Substitutions in a minibinder against a pyridoxamine 5'-phosphate oxidase family protein

The target was a pyridoxamine 5'-phosphate oxidase family protein from Natronomonas salsuginis, possibly just one domain of it.

Target sequence: MTDIRFAYSIGMTDDEVTARLRGEAVGVLALADGGDSYAIPVAYHYDGERIYVRLGLNPDSRKTEMLSKTHTACFLVYGADPLRDSWSIIATGPLSEIGPPTEFDDALVNALFVPLRVFDEPIENVDPTVFALEIESITGRRSTER

Starting binder: SEAEELKKEAEELKAKGEDWTEEDVKRAYKLLQRILEHAEKGEPSEEKVRRIAEVIKEKKKGGLSPEEIDNIRIFVVILLSSIEFN

All structures and outcomes described here were computed, and none was measured in an experiment.

The first variant of the binder was p.Lys59Glu/p.Phe75Ile. Lys59, in helix 3, formed a salt bridge with target Asp105, while Phe75, in helix 4, lay against target Phe104, Leu108, Val109 and Leu112. The pair was predicted to diminish binding greatly, leaving the starting design as the current lead. Ile75 kept the same hydrophobic partners, but Glu59 put a negative charge beside Asp105, and binder Asn71 lost its hydrogen bond to that residue's backbone. Charge repulsion probably contributed, as may the smaller side chain at 75.

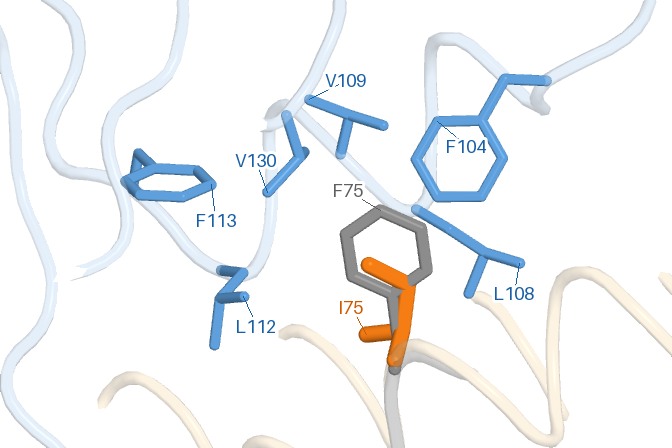
The p.Phe75Ile substitution near target Phe104, Leu108, Val109 and Leu112, with the old side chain gray, the new one orange and target residues blue. Only one of the repeated predictions is pictured each time, with dashes for its possible hydrogen bonds; some don't hold up in repeat predictions, and the text doesn't count them.

In p.His38Asn/p.Phe75His, the binder's Phe75 changed along with His38, a helix 2 residue with no steady target contact. Predicted binding was sharply diminished. The complex could not be modelled reliably, so new contacts were unknown, though polar histidine seemed a poor match for a hydrophobic patch.

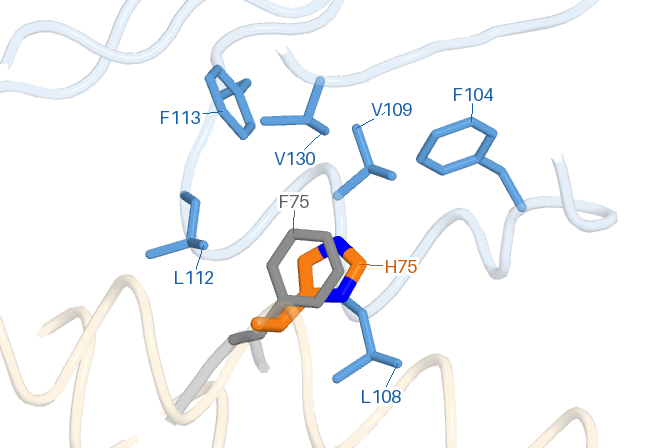
The p.Phe75His substitution with target Phe104, Leu108, Val109 and Leu112.

The variant p.Phe75His/p.Ser81Gly paired that histidine with replacement of binder Ser81, which rested against target Asp47. It was predicted to diminish binding severely. His75 retained target Leu108 and Leu112 but lost Phe104 and Val109, and Gly81 only grazed Asp47. Poorer coverage of the patch was a likely cause, although glycine can also destabilize a helix.

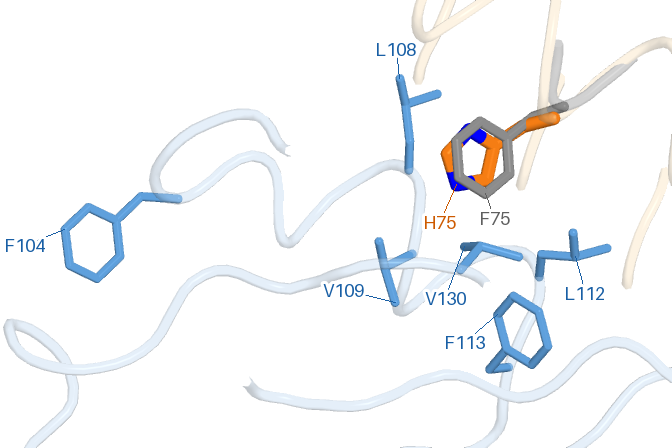
The p.Phe75His substitution beside target Phe104, Leu108, Val109 and Leu112.

Next came p.Lys48Leu/p.Ile78Leu. Binder Lys48, in helix 3, hydrogen-bonded to target His45 and touched Leu112, and Ile78, in helix 4, met target Tyr52. These substitutions were predicted to diminish binding heavily. The binder docked differently, with Leu48 against target Ala111 and Leu78 among Tyr44, His45, Val53, Arg54 and Val130. A leucine side chain cannot hydrogen-bond, so the original placement may have lost an anchor.

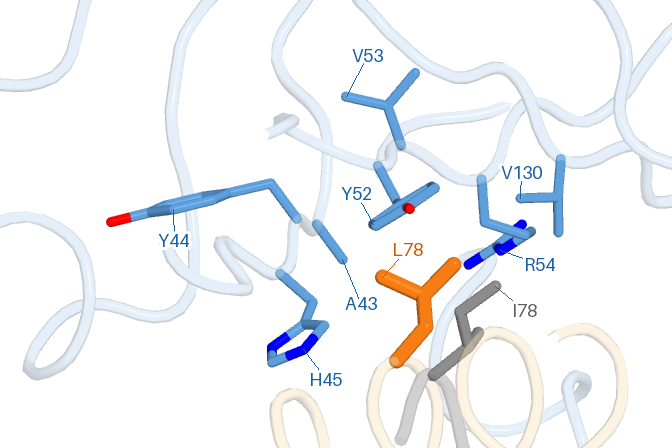
The p.Ile78Leu substitution near target Tyr44, His45, Tyr52 and Val53, with the old binder laid onto the new pose.

With p.Phe75Trp/p.Glu84Ala, the ring on the target's hydrophobic patch grew, and the binder's loop residue Glu84, salt-bridged to target Arg22, was shortened. The prediction was diminished binding. Trp75 kept phenylalanine's partners and added target Ile98, Phe113 and Val130, but binder Ile74 lost target Phe104, and Ala84 scarcely reached Arg22. The extra contacts apparently did not repay the lost salt bridge or possible crowding.

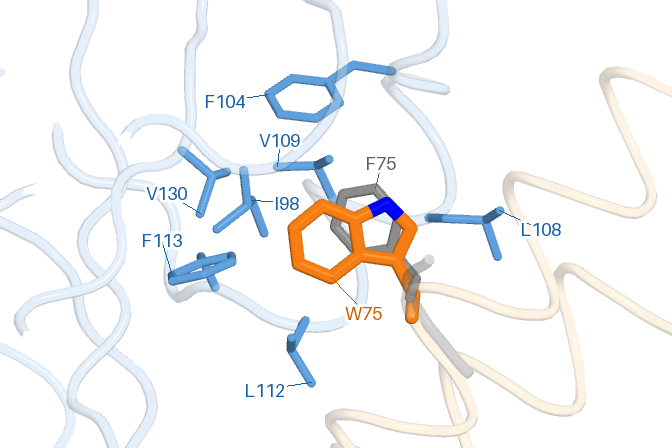
The p.Phe75Trp substitution among target Ile98, Phe104, Leu108, Leu112 and Phe113.

The variant p.Ile74Arg/p.Glu84Tyr replaced the same glutamate and binder Ile74, which leaned from helix 4 onto target Pro100 and Phe104. It too was predicted to diminish binding. Arg74 merely skimmed target residues 98 to 100 and Phe104, and Tyr84 hardly touched Arg22. Giving up either the nonpolar contact or the charge pair could have been responsible.

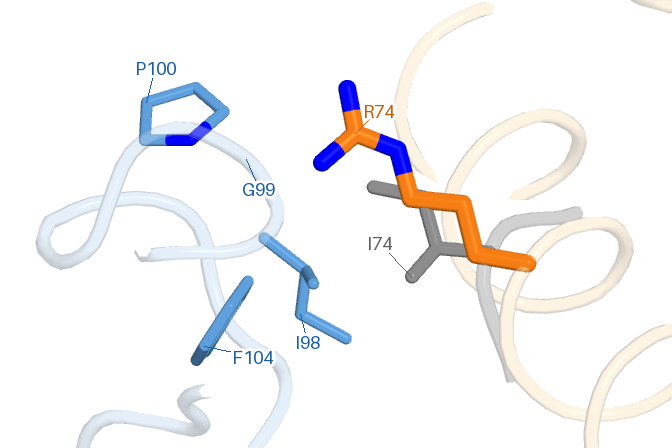
The p.Ile74Arg substitution near target Ile98, Gly99, Pro100 and Phe104.

Helix 3 took both substitutions in p.Lys48Ile/p.Val55Leu. Lys48 held the hydrogen bond to target His45, and Val55 sat against target Ala107 and Leu108. Binding was predicted to diminish drastically, and no dependable arrangement emerged. Losing the lysine's bond was a plausible cause, but so was extra bulk at 55.

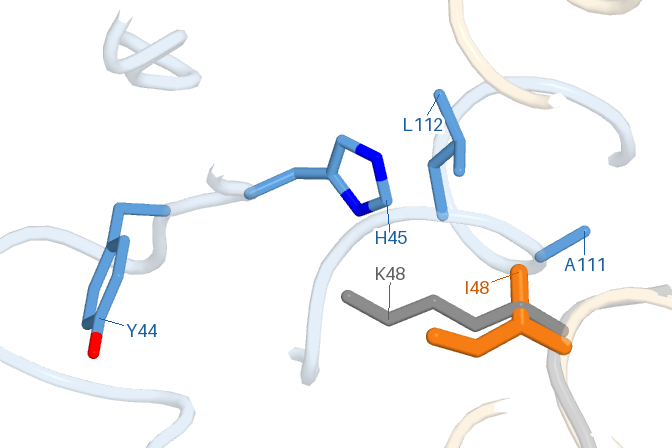
The p.Lys48Ile substitution near target His45 and Leu112, with the variant laid onto the earlier design's pose.

In p.Lys48Leu/p.Ile52Glu, that lysine was exchanged together with binder Ile52, which touched target Ala111 from helix 3. The pair was predicted to diminish binding greatly. The binder's position was uncertain, but removing a hydrogen-bond donor and placing a carboxylate against a nonpolar surface could each have hurt.

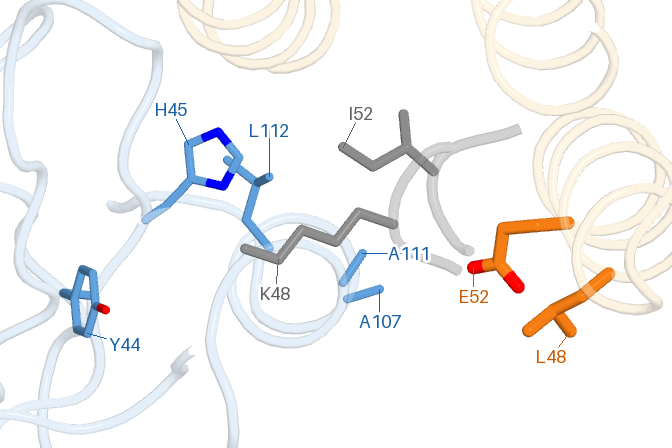
The p.Lys48Leu/p.Ile52Glu substitutions near target His45, Ala111 and Leu112, with the variant laid onto the earlier design's pose.

The variant p.Ile78Asn/p.Glu84Lys altered the binder residues facing target Tyr52 and Arg22, respectively. Predicted binding was strongly diminished. Asn78 hydrogen-bonded to target His45 and Tyr52, whereas Lys84 found no steady partner, and binder Pro44 lost Arg22. The new bonds perhaps could not offset burying a polar group and reversing the charge near an arginine.

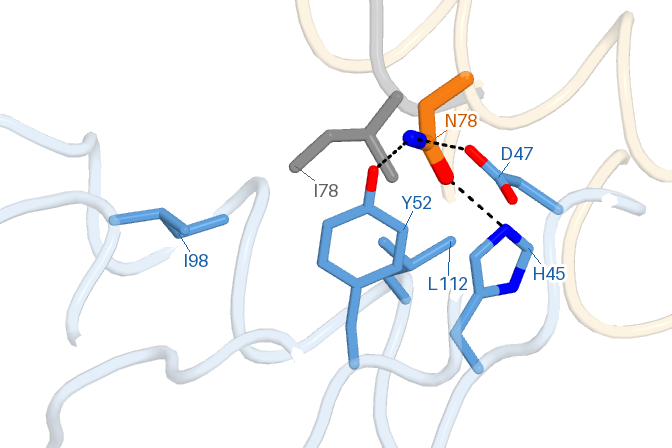
The p.Ile78Asn substitution beside target His45 and Tyr52.

Helix 4 took both substitutions in p.Glu67Lys/p.Ile78Met. Glu67 had no steady target contact, and Ile78 touched target Tyr52. This variant was predicted to boost binding and became the current lead. Lys67 formed a salt bridge with target Glu103. Met78 reached target Tyr52, Ile98 and Leu112 and made a backbone hydrogen bond with His45, while binder Leu79 also gained Leu112. Complementary charge and a flexible hydrophobic chain probably helped, though their shares could not be separated.

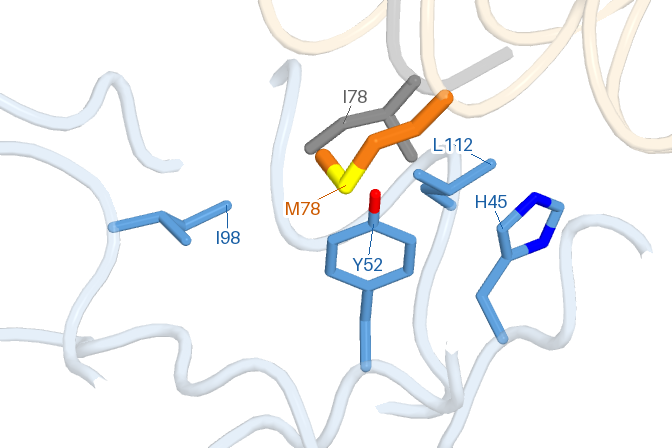
The p.Ile78Met substitution among target His45, Tyr52, Ile98 and Leu112.

From this lead, p.Ile52Lys/p.Met78Arg replaced the isoleucine on target Ala111 and the methionine spanning target Tyr52, Ile98 and Leu112. It was predicted to diminish binding severely, and the model offered no trustworthy complex. Both positions faced largely nonpolar surfaces, where burying a charge would presumably be costly.

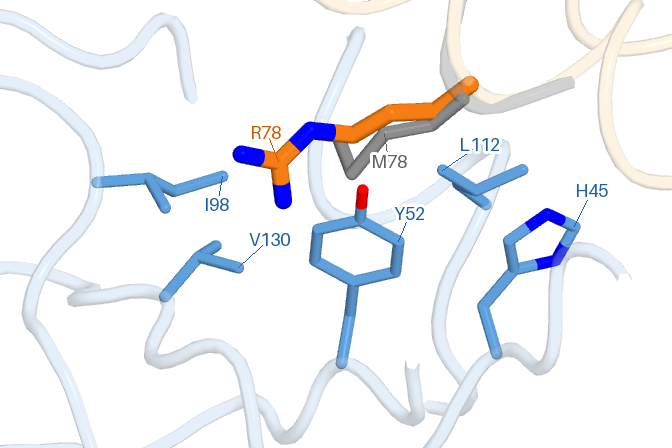
The p.Met78Arg substitution near target Tyr52, Ile98 and Leu112, with the variant laid onto the earlier design's pose.

In p.Met78Phe/p.Glu84Tyr, aromatic residues replaced that methionine and the glutamate paired with target Arg22. The result was greatly diminished predicted binding. Phe78 kept target His45, Tyr52 and Leu112 but missed Ile98, binder Leu79 lost Leu112, and Tyr84 only brushed Arg22. A rigid ring may have fitted less well, with the missing salt bridge adding to the cost.

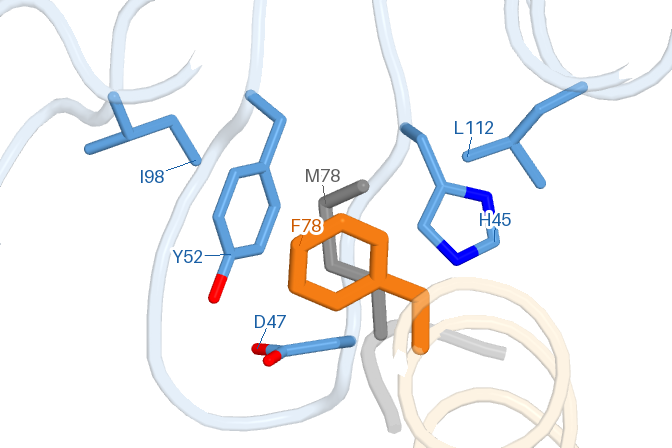
The p.Met78Phe substitution with target His45, Tyr52, Ile98 and Leu112.

The variant p.Pro44Val/p.Ser45Leu changed neighbours in helix 3. In the current lead, Pro44 touched target Gly23, and Ser45 had no steady partner. The pair was predicted to boost binding and was carried forward. Val44 contacted target Gly23 and Glu24, while Leu45 lightly touched Arg22 and His45. Binder Lys48 gained a hydrogen bond to the backbone of target Tyr44, and Lys67 traded its salt bridge for one to the backbone of target Thr102, although binder Arg51 lost its bond to target Ala111. A subtle reseating of the helix may have explained the gain.

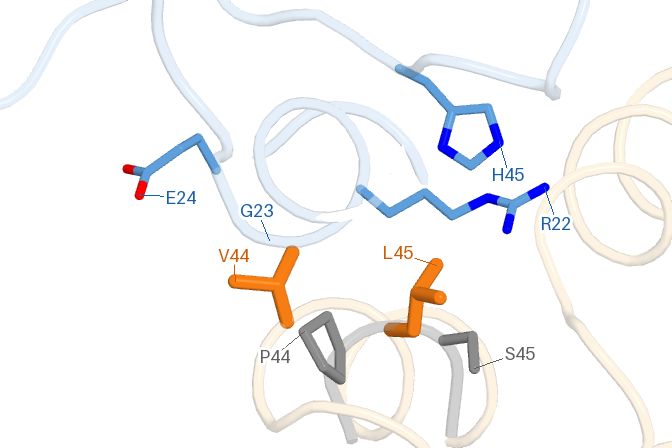
The p.Pro44Val/p.Ser45Leu substitutions near target Arg22, Gly23, Glu24 and His45.

In p.Asp70Ala/p.Met78Ile, binder Asp70, which had no steady target contact, was changed along with Met78, now touching target His45, Tyr52 and Leu112. Binding was predicted to diminish sharply. Ala70 likewise found no partner, Ile78 kept only Tyr52, and binder Leu79 lost Leu112. This reversal suggested that methionine's reach mattered, although an indirect effect of Ala70 remained possible.

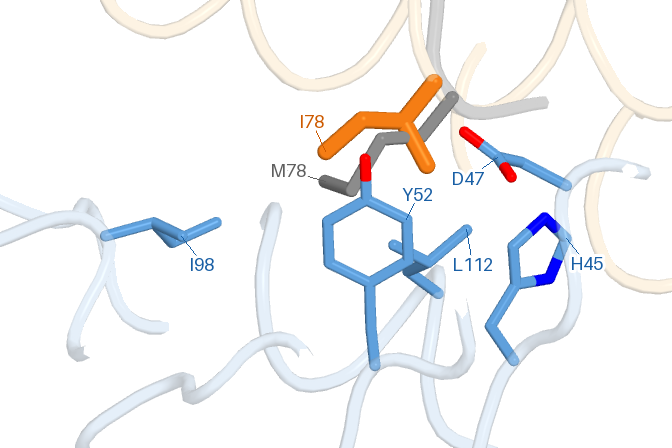
The p.Met78Ile substitution beside target His45, Tyr52 and Leu112.

The variant p.Gly42Pro/p.Ile52Val altered a binder loop glycine with no steady target contact and the isoleucine on target Ala111. It was predicted to diminish binding heavily. No reliable placement was found, so contacts could not explain the result. Proline might have distorted the loop, or valine might have been too short.

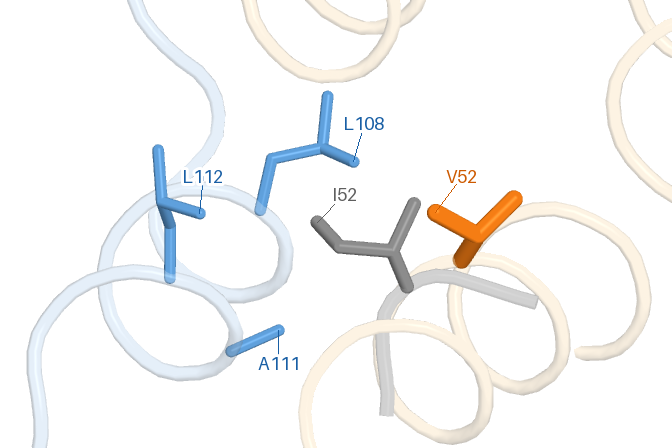
The p.Ile52Val substitution near target Leu108, Ala111 and Leu112, with the variant laid onto the earlier design's pose.

Then came p.Pro66Glu/p.Ile74Phe, both in helix 4. Pro66 made no steady target contact, and Ile74 lay against target Phe104. Predicted binding was diminished. Phe74 added target Ile98, Glu66 stayed unpartnered, and binder Lys59 fitted less closely against target Asp105. These small shifts gave no clear explanation.

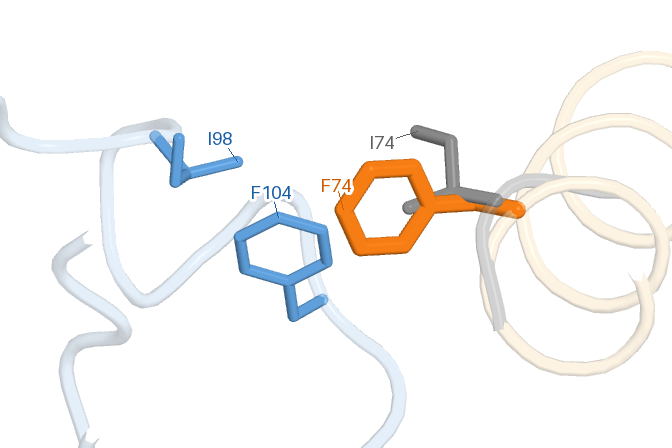
The p.Ile74Phe substitution with target Ile98 and Phe104.

In p.Lys67Asn/p.Ser82Tyr, both replaced residues lay in helix 4. Lys67 engaged target Thr102 and Glu103, and Ser82 made a backbone hydrogen bond with target Arg22. The pair was predicted to diminish binding drastically, and the docking became uncertain. Asparagine may have lacked lysine's reach and charge, or tyrosine may have crowded a site suited to serine.

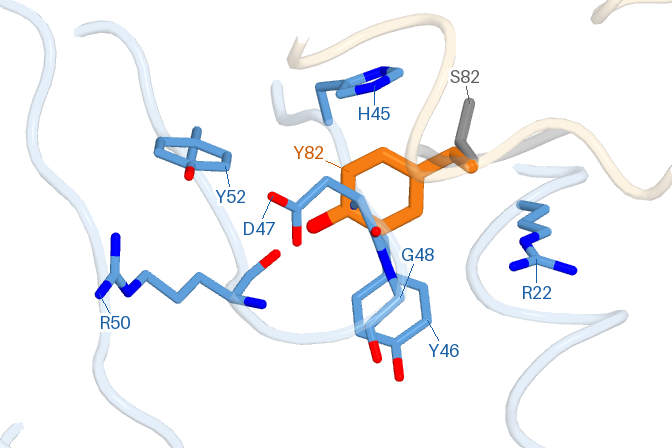
The p.Ser82Tyr substitution near target Arg22, Tyr46 and Asp47, with the variant laid onto the earlier design's pose.

The best design overall carried p.Pro44Val/p.Ser45Leu/p.Glu67Lys/p.Ile78Met. It was predicted to boost binding greatly over the start, and its interface was modelled with confidence.

Final binder: SEAEELKKEAEELKAKGEDWTEEDVKRAYKLLQRILEHAEKGEVLEEKVRRIAEVIKEKKKGGLSPKEIDNIRIFVVMLLSSIEFN

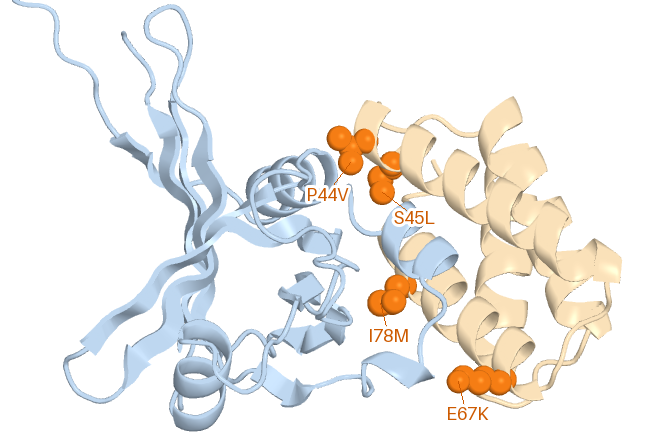
The whole final complex, with the target pale blue, the binder pale orange and side chains differing from the start as orange spheres.

Because substitutions always came in pairs, the preferences at single positions remained inferences. The predictions favored a hydrophobic centre on helices 3 and 4, with binder Phe75 covering target Phe104, Leu108, Val109 and Leu112, and flexible Met78 spanning target Tyr52 and Leu112. Aliphatic binder residues Ile52, Val55, Ile74 and Leu79 completed that surface, and Val44 with Leu45 suited the edge near target Arg22 to Glu24.

Around this centre, the predictions favored long, positive side chains at binder positions 48, 59 and 67, facing target His45, Asp105 and Glu103, respectively. They also favored an acid at 84 for target Arg22, and retaining the small serines at 81 and 82. They argued against polar or charged residues at 52, 74, 75 and 78, aliphatic replacements for Lys48, charge reversal at 59 or 84, and larger rings chosen simply to touch more of the target.